# Mutating an antibody against a C-deglycosylation enzyme

The target was the beta subunit of a C-deglycosylation enzyme from Micrococcales.

Target sequence: MLASQIIEPGTLVATNDRVSVSVRMPWYRSLPLSSLTGIALSIDGVDVPRESITWKTTDGGSYLLDELAPRHDKWWFVLDSARIEGDLPDLPHGTEYEVHVHIGLHIPYLPVGEGFITIEEQDKKTMEMQMAL

Starting antibody, with VH and VL each numbered sequentially: VH: DVQLQESGPSLVKPSQTLSLTCSVTGDSKNSIYRSWIRKFPGNRLEYMGYVTLRGNTYYNPSLKSRISITRDTSKNQYYLDLNSVTTEDTATYYCANGGLDYWGQGTLVTVSA VL: DIVLTQSPATLSVTPGNSVSLSCRASQSVHFSLHWYQQKSHESPRLLIKYSKTLESGIPSRFSGSGSGTDFTLSINSVETEDFGMYFCQQSDSYPYTFGGGTKLEIK

Folding the sequences together gives this model.
Amino acid sequence: MLASQIIEPGTLVATNDRVSVSVRMPWYRSLPLSSLTGIALSIDGVDVPRESITWKTTDGGSYLLDELAPRHDKWWFVLDSARIEGDLPDLPHGTEYEVHVHIGLHIPYLPVGEGFITIEEQDKKTMEMQMAL
Amino acid sequence: DVQLQESGPSLVKPSQTLSLTCSVTGDSKNSIYRSWIRKFPGNRLEYMGYVTLRGNTYYNPSLKSRISITRDTSKNQYYLDLNSVTTEDTATYYCANGGLDYWGQGTLVTVSA
Amino acid sequence: DIVLTQSPATLSVTPGNSVSLSCRASQSVHFSLHWYQQKSHESPRLLIKYSKTLESGIPSRFSGSGSGTDFTLSINSVETEDFGMYFCQQSDSYPYTFGGGTKLEIK
Repeated sequence: MLASQIIEPGTLVATNDRVSVSVRMPWYRSLPLSSLTGIALSIDGVDVPRESITWKTTDGGSYLLDELAPRHDKWWFVLDSARIEGDLPDLPHGTEYEVHVHIGLHIPYLPVGEGFITIEEQDKKTMEMQMAL
Repeated sequence: DVQLQESGPSLVKPSQTLSLTCSVTGDSKNSIYRSWIRKFPGNRLEYMGYVTLRGNTYYNPSLKSRISITRDTSKNQYYLDLNSVTTEDTATYYCANGGLDYWGQGTLVTVSA
Repeated sequence: DIVLTQSPATLSVTPGNSVSLSCRASQSVHFSLHWYQQKSHESPRLLIKYSKTLESGIPSRFSGSGSGTDFTLSINSVETEDFGMYFCQQSDSYPYTFGGGTKLEIK
């Protein structure tokens, strides 16, 4: 539904052998971080190791993906971008990269059976590596 | 249009180093990462590792210090060296892009006395 | 290392019928499960990325489903060119690992 709007253009940055990009909520309401069921990030088809991925909130919080499940107290707001960042060395400037993001969410206020409604969305954008935001 | 082609010996003796070359045409500038994969008899595939444009590497821990992957960007080639081989290293060796979307044809390497 | 278990090991089918191939991971790989076809004397061919995304040039009779630990490749109305080996592969964490394969053969 909002898949083509996940990756914010012009936000791909690589520093210190880590790559990062800004992502927007692929749902029409803000959700707690505990709603994230999965995240994948790849650059030109090469996956960023999931265990290296951190989720960064606008208030300066930084969470490994495996730390998100209990975070009912932190939110991803519809109007805010988050940064996802992880290990991927040797991404030179001066060329374009295909960025692929896959995000899964459960919707905690929409129960179905013994669980919750789950959405899975992905986005791909080609963009140039930025020096900094 | 990306084409990868493995080359090297088809027979290597135990304790020697297995050395292979992958030659790439058609899209080398868009693929920063280059991988090696092998397929054993019995259809078991093993990811061996990658090398980047500037020579950074990842190696499967199962291969520890026996593996070296290097790259010569001026020749559009990258290389696999696997030291101290045994008969258990007999496999078909493939080179591929980092995303494993384009593969070479594969080359069978037999390790036998 | 994440173990991917494919079942069945061999699947016999009459062309025109539909089949489903299973891949089960030893721990969650989230969406990072990919499917490959390998015919005799050929290299692996990527069919599906991230569980469900069909690669360009792959016939629409192929589809994928699942997330977490349980994944399925479906082939609707199998054609004679579909016979061969099918592998799943995870990229959730290094090292990347592959399933043991399912052989699809004519009944």

Every structure and binding outcome here was predicted by computer, and none was measured.

## The light-chain loops and their target contacts

The first mutant combined VH I32Q/G55E with VL H30I/F31Y. VH I32 had rested on target D90, which VH G55 only grazed. VL H30 had hydrogen-bonded to target R50, and VL F31 had lain against target G38, H102 and I103.

The combination was computed to be unfavorable. VH Q32 and VL Y31 made new hydrogen bonds to the target backbone, but VL I30 could not bond to target R50, and VL D92 lost its backbone bond to that arginine. A looser hold on the arginine may have outweighed the gains.

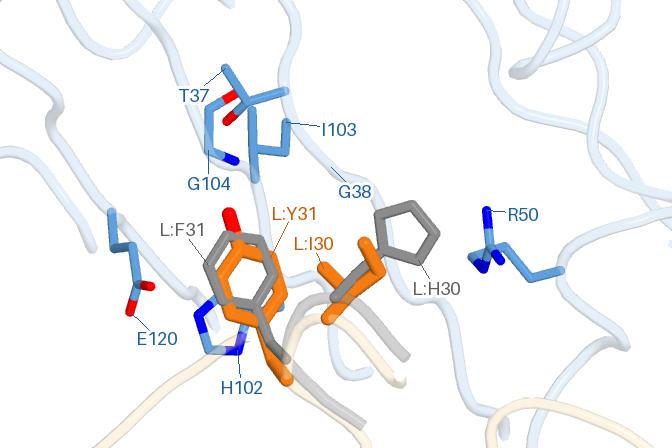
VL H30I/F31Y near target G38, R50 and H102, with old side chains in gray, new ones in orange and target residues in blue. These views use one predicted model apiece and draw its polar contacts as dashes; the discussion ignores those that don't recur across predictions.

Next came VH G99R with VL K52R/D92T/S93G. VL K52 had formed a salt bridge with target E120, and VL D92 with target R50. VH G99 had brushed target G45 and V46, and VL S93 target E51.

Against the starting design, this was computed to be strongly unfavorable. VL R52 kept its bridge, but VL T92 hardly reached the target, and VH R99 pressed on target G45. A long arginine in place of glycine may have crowded the interface, though the four mutations could not be separated.

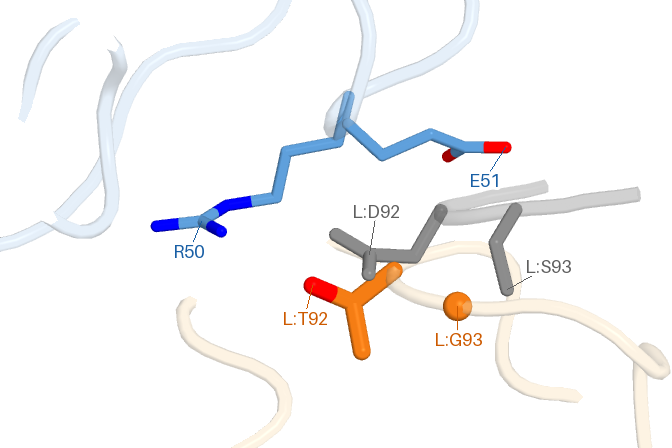
VL D92T/S93G beside target R50 and E51.

VH Y50F/G99K was tried with VL Y50V/Y94L. VH Y50 had no lasting contact, and VH G99 only a faint one. VL Y50 had covered target A40, H100 and H102 and hydrogen-bonded to D47, while VL Y94 had leaned on target P49.

The mutant was computed to be very unfavorable, and no reliable binding arrangement emerged. Valine lacks both the ring and the hydroxyl of VL Y50, which could explain the loss, as could another long side chain at VH 99.

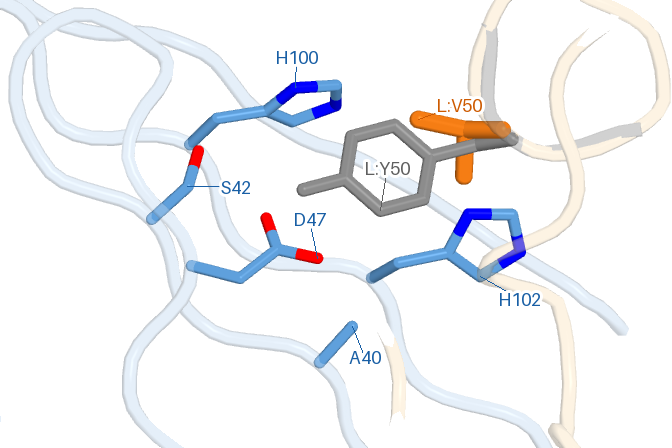
VL Y50V, overlaid on the earlier design's pose, near target D47, H100 and H102.

VL F31W enlarged the ring that lay against target G38, H102 and I103. On its own, it was computed to be neutral. The tryptophan spread onto target I39 and G104 and hydrogen-bonded to H102 and E120, while VL D92 lost its backbone bond to target R50. The patch apparently had room for a larger ring, but the extra contacts brought no net gain.

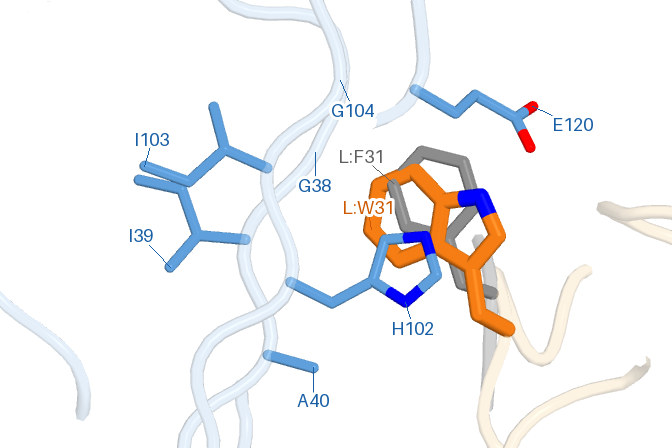
VL F31W near target G38, H102, I103 and E120.

Another mutant paired VH G55E with VL K49H/K52Y/T53N. VH G55 and VL K49 had skimmed target D90 and G45, respectively. VL K52 had bridged to target E120, and VL T53 had hydrogen-bonded to target Q122.

These mutations were computed to be highly unfavorable together, leaving the placement of the antibody uncertain. Charge may have mattered, since two lysines were removed and a glutamate was added against an acidic surface.

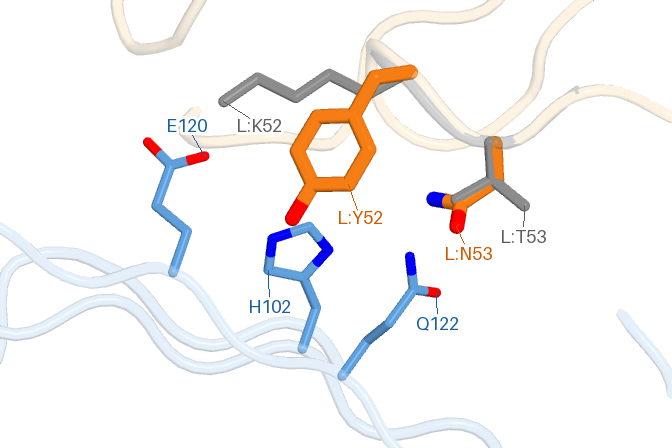
VL K52Y/T53N, overlaid on the earlier design's pose, near target H102, E120 and Q122.

## Around target D47 and D90

VL Y96M replaced a tyrosine that made only glancing contact with target D47. The swap was computed to be favorable and became the running best. The methionine had no stable target contact, but nearby VL Y94 gained a hydrogen bond to the backbone of target D47. The benefit was probably indirect, perhaps because a flexible side chain let the loop settle differently.

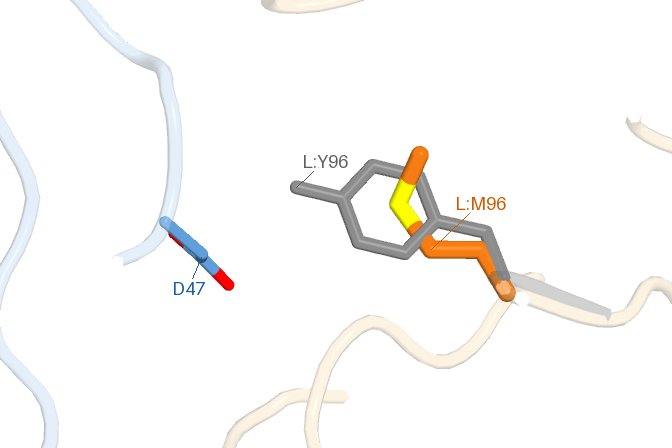
VL Y96M beside target D47.

On that background came VH N30P/R54K/N56S with VL T53N. VH N30 had made no consistent contact, VH R54 had lain against target D90, and VH N56 against target P89 and D90. VL T53 had bonded to target Q122.

Computed to be favorable, this mutant took over as the running best, carrying VL Y96M with it. VH S56 hydrogen-bonded to target D90, VH K54 stayed against that aspartate, and VL N53 kept the bond to target Q122. VH P30 made no lasting contact, but its neighbor VH K29 now bonded to the backbone of target E96. A short hydroxyl suits a carboxylate, and proline may have steadied its loop, but no mutation could be credited individually.

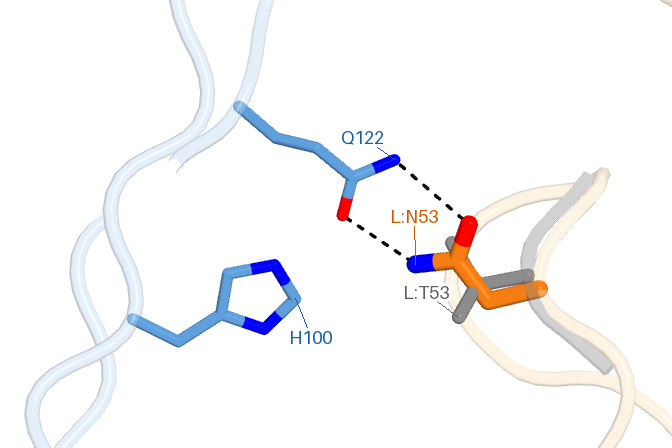
VL T53N near target H100 and Q122.

VH T52S removed a methyl group from a threonine that touched and hydrogen-bonded to target D90. It was computed to be neither favorable nor unfavorable. Serine preserved both interactions, suggesting that the methyl was dispensable while the hydroxyl remained.

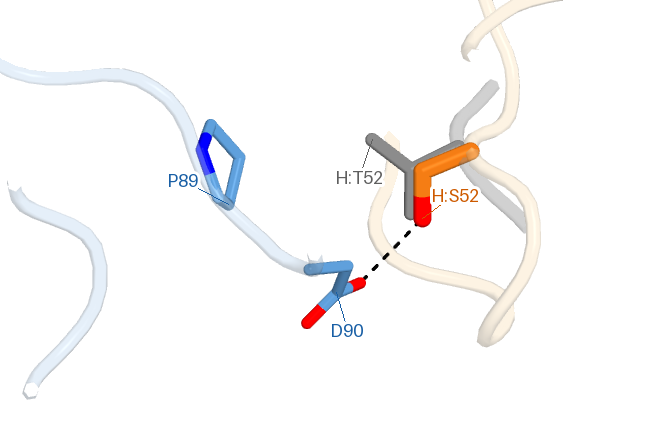
VH T52S beside target P89 and D90.

## Across both chains

VH Y33Q was combined with VL N53D/D92T/Y94R. VH Y33 had contacted target V46 and L88 and bonded to the backbone of P89. VL N53, D92 and Y94 had met target Q122, R50 and P49, respectively.

The net effect was computed to be neutral. VH Q33 retained only target V46, but all three new VL residues kept their partners, and VL T92 made a backbone bond to target R50. New bonds from VL H30 to target T37 and from VL S32 to target D47 may have offset the missing VH ring.

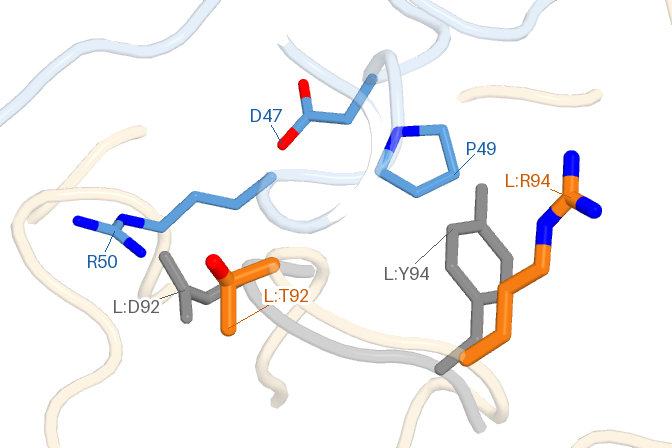
VL D92T/Y94R near target D47, P49 and R50.

The next mutant carried VH L53V and VL Y50N/K52R/Y94F. VH L53 had sat on target P92, and VL Y94 on target P49. VL Y50 had bonded to target D47 and covered H100 and H102, and VL K52 had paired with target E120.

Relative to the running best, it was computed to be unfavorable. Three substitutes held their contacts, but VL N50 kept only target H102, and VL F31 drew away from target I103, G104 and E120. Reduced aromatic coverage of the target's strands was a plausible cause.

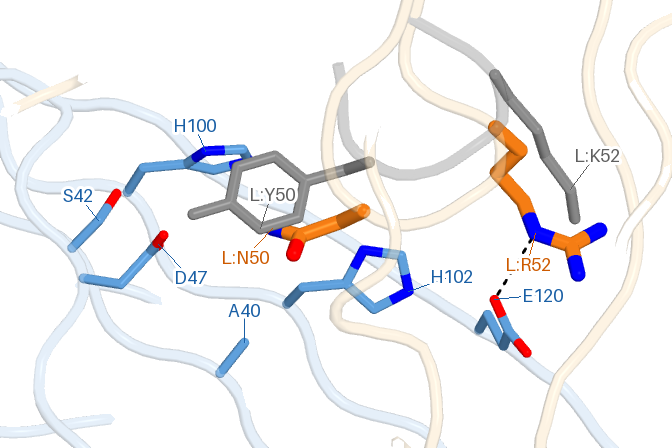
VL Y50N/K52R near target D47, H100, H102 and E120.

VH I32M/T52W/G55N came with VL D92E. VH I32 had nestled against target V46 and L91, VH T52 had bonded to target D90, and VH G55 had grazed it. VL D92 had rested on target R50.

This set was computed to be severely unfavorable, with no dependable model of the complex. Tryptophan at VH 52, where serine and threonine had both fitted, was a likely but unproven culprit.

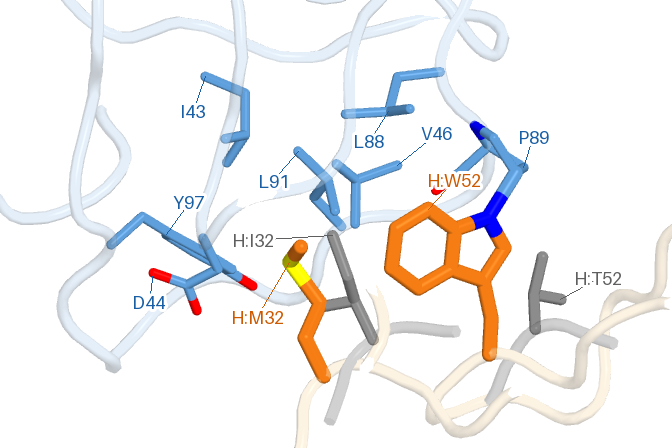
VH I32M/T52W near target V46, L88, P89 and L91.

## Side chains facing the target's strands and loops

VL D92T was then tested alone, removing the acid that lay against target R50. It was computed to be neutral. The threonine made a backbone bond to that arginine, and VL H30 gained a bond to the backbone of target T37. In this background, a negative charge at VL 92 appeared unnecessary.

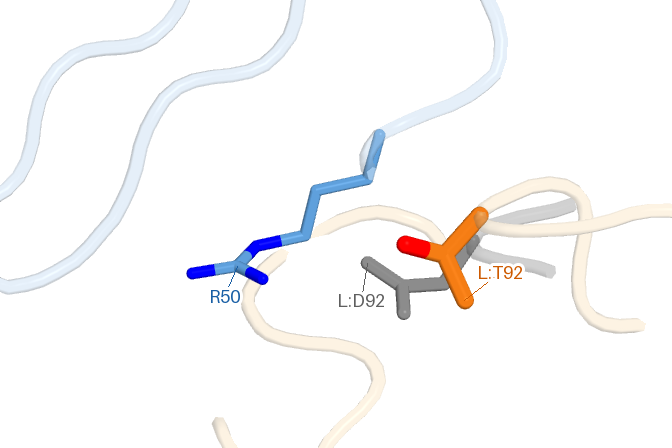
VL D92T beside target R50.

VL Y50F deleted just the hydroxyl of the tyrosine that bonded to target D47 and covered H100 and H102. This small edit was computed to be unfavorable. The phenylalanine lay against target A40, S42 and H100, with neither the D47 bond nor the H102 contact. The hydroxyl probably both supplied a bond and positioned the ring, which fitted the poor results of the mutants with valine or asparagine here.

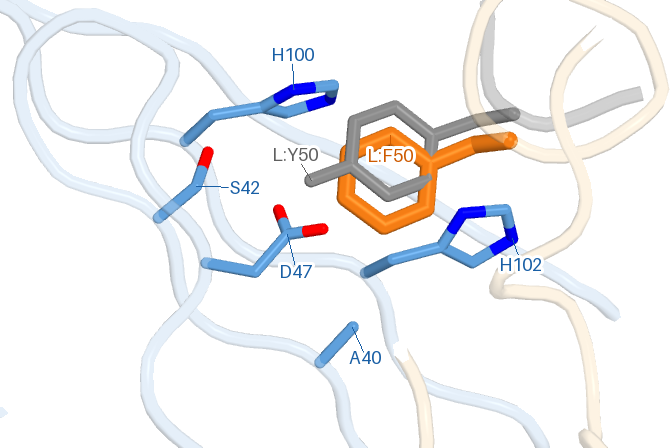
VL Y50F near target A40, S42, D47, H100 and H102.

VH G55P put a rigid residue where glycine had skimmed target D90. The computed outcome was essentially unchanged. Proline made no stable contact, while VH I32 moved from target V46 and L91 to P92, and VH Y33 and S56 picked up target P89. The loops seemed to trade contacts evenly.

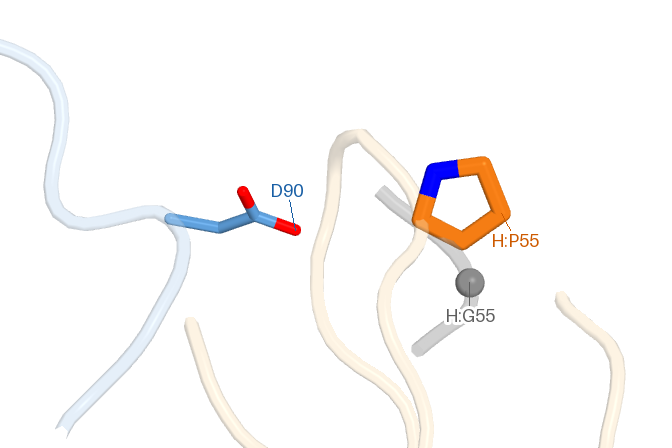
VH G55P beside target D90.

VL F31M replaced the ring that by now spanned target G38, I39, H102, I103, G104 and E120. Methionine was computed to be unfavorable, and it touched only target E120. Since tryptophan had been tolerated, the patch seemed to need a broad, flat ring more than hydrophobicity alone.

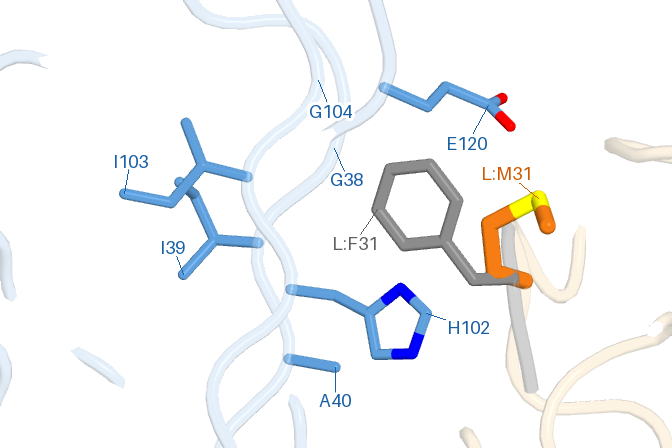
VL F31M near target G38, H102, I103 and E120.

## Around target R50 and P49

VH Y33L/K54N was joined by VL H30R/N53T. VH Y33 had engaged target V46, L88 and P89, and VH K54 had touched target D90. VL H30 and N53 had hydrogen-bonded to target R50 and Q122, respectively.

The result was computed to be markedly unfavorable. VL R30 placed a positive charge next to target R50, VH L33 kept only target V46, and VH T52 and S56 both lost their bonds to target D90. Repulsion and the weakened hold on that aspartate probably both contributed.

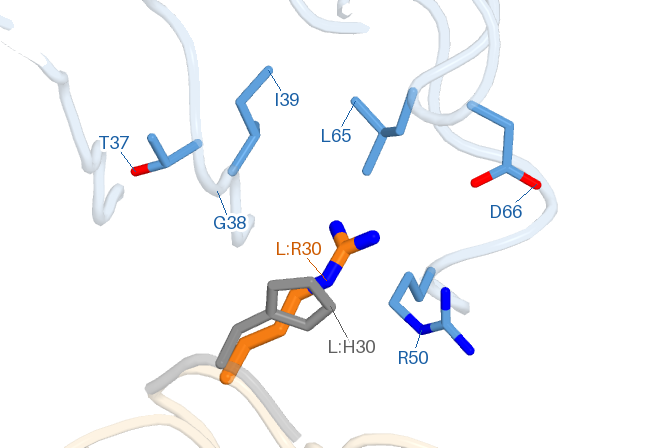
VL H30R near target T37, G38 and R50.

VL Y94R, alone this time, changed the tyrosine resting on target P49. It was computed to make no real difference. Arginine leaned on the same proline, presumably through its hydrocarbon stem, so a ring did not seem essential here.

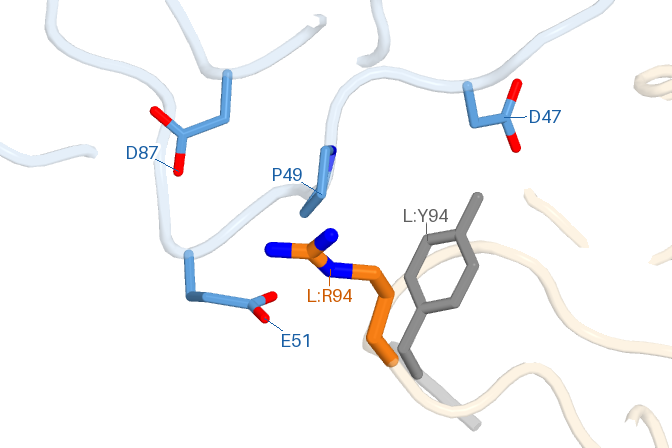
VL Y94R near target D47, P49 and E51.

## What the target wants from a binder

The best design overall carried VH N30P/R54K/N56S and VL T53N/Y96M. It was computed to be far more favorable than the start, with a confidently predicted interface.

Final sequence: VH: DVQLQESGPSLVKPSQTLSLTCSVTGDSKPSIYRSWIRKFPGNRLEYMGYVTLKGSTYYNPSLKSRISITRDTSKNQYYLDLNSVTTEDTATYYCANGGLDYWGQGTLVTVSA VL: DIVLTQSPATLSVTPGNSVSLSCRASQSVHFSLHWYQQKSHESPRLLIKYSKNLESGIPSRFSGSGSGTDFTLSINSVETEDFGMYFCQQSDSYPMTFGGGTKLEIK

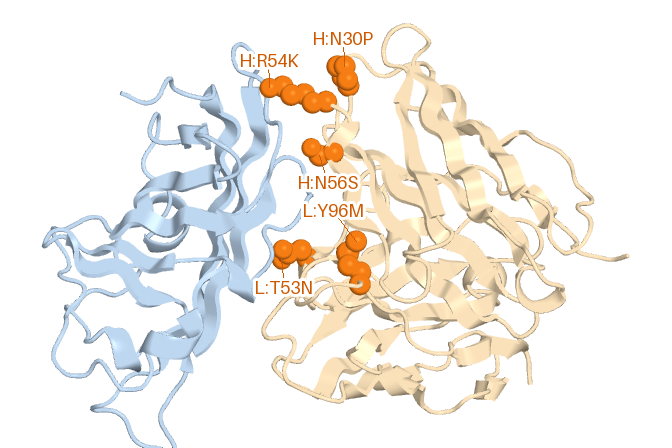
The final complex, with the target in pale blue, the antibody in pale orange and the mutated side chains as orange spheres.

The predictions most clearly favored two aromatic residues on the target's strands: phenylalanine or tryptophan at VL 31, over target G38, H102 and I103, and tyrosine at VL 50, with its hydroxyl reaching target D47. They also preferred methionine to tyrosine at VL 96, although it made no steady contact.

Elsewhere, the best model used small hydroxyl residues at VH 52 and 56 for target D90, and VH I32 and Y33 for the hydrophobic patch around target V46. VH K29 and VL K52 paired with target D44 and E120, while VL H30, N53 and S91 hydrogen-bonded to target R50, Q122 and D47. VH 55, VL 92 and VL 94 tolerated some substitution.

The predictions argued against losing the VL 31 ring or the VL 50 hydroxyl. On weaker evidence, from combined mutations only, they also disfavored long basic residues at VH 99, bulk at VH 52, glutamate at VH 55 near target D90, and a positive charge at VL 30 facing target R50.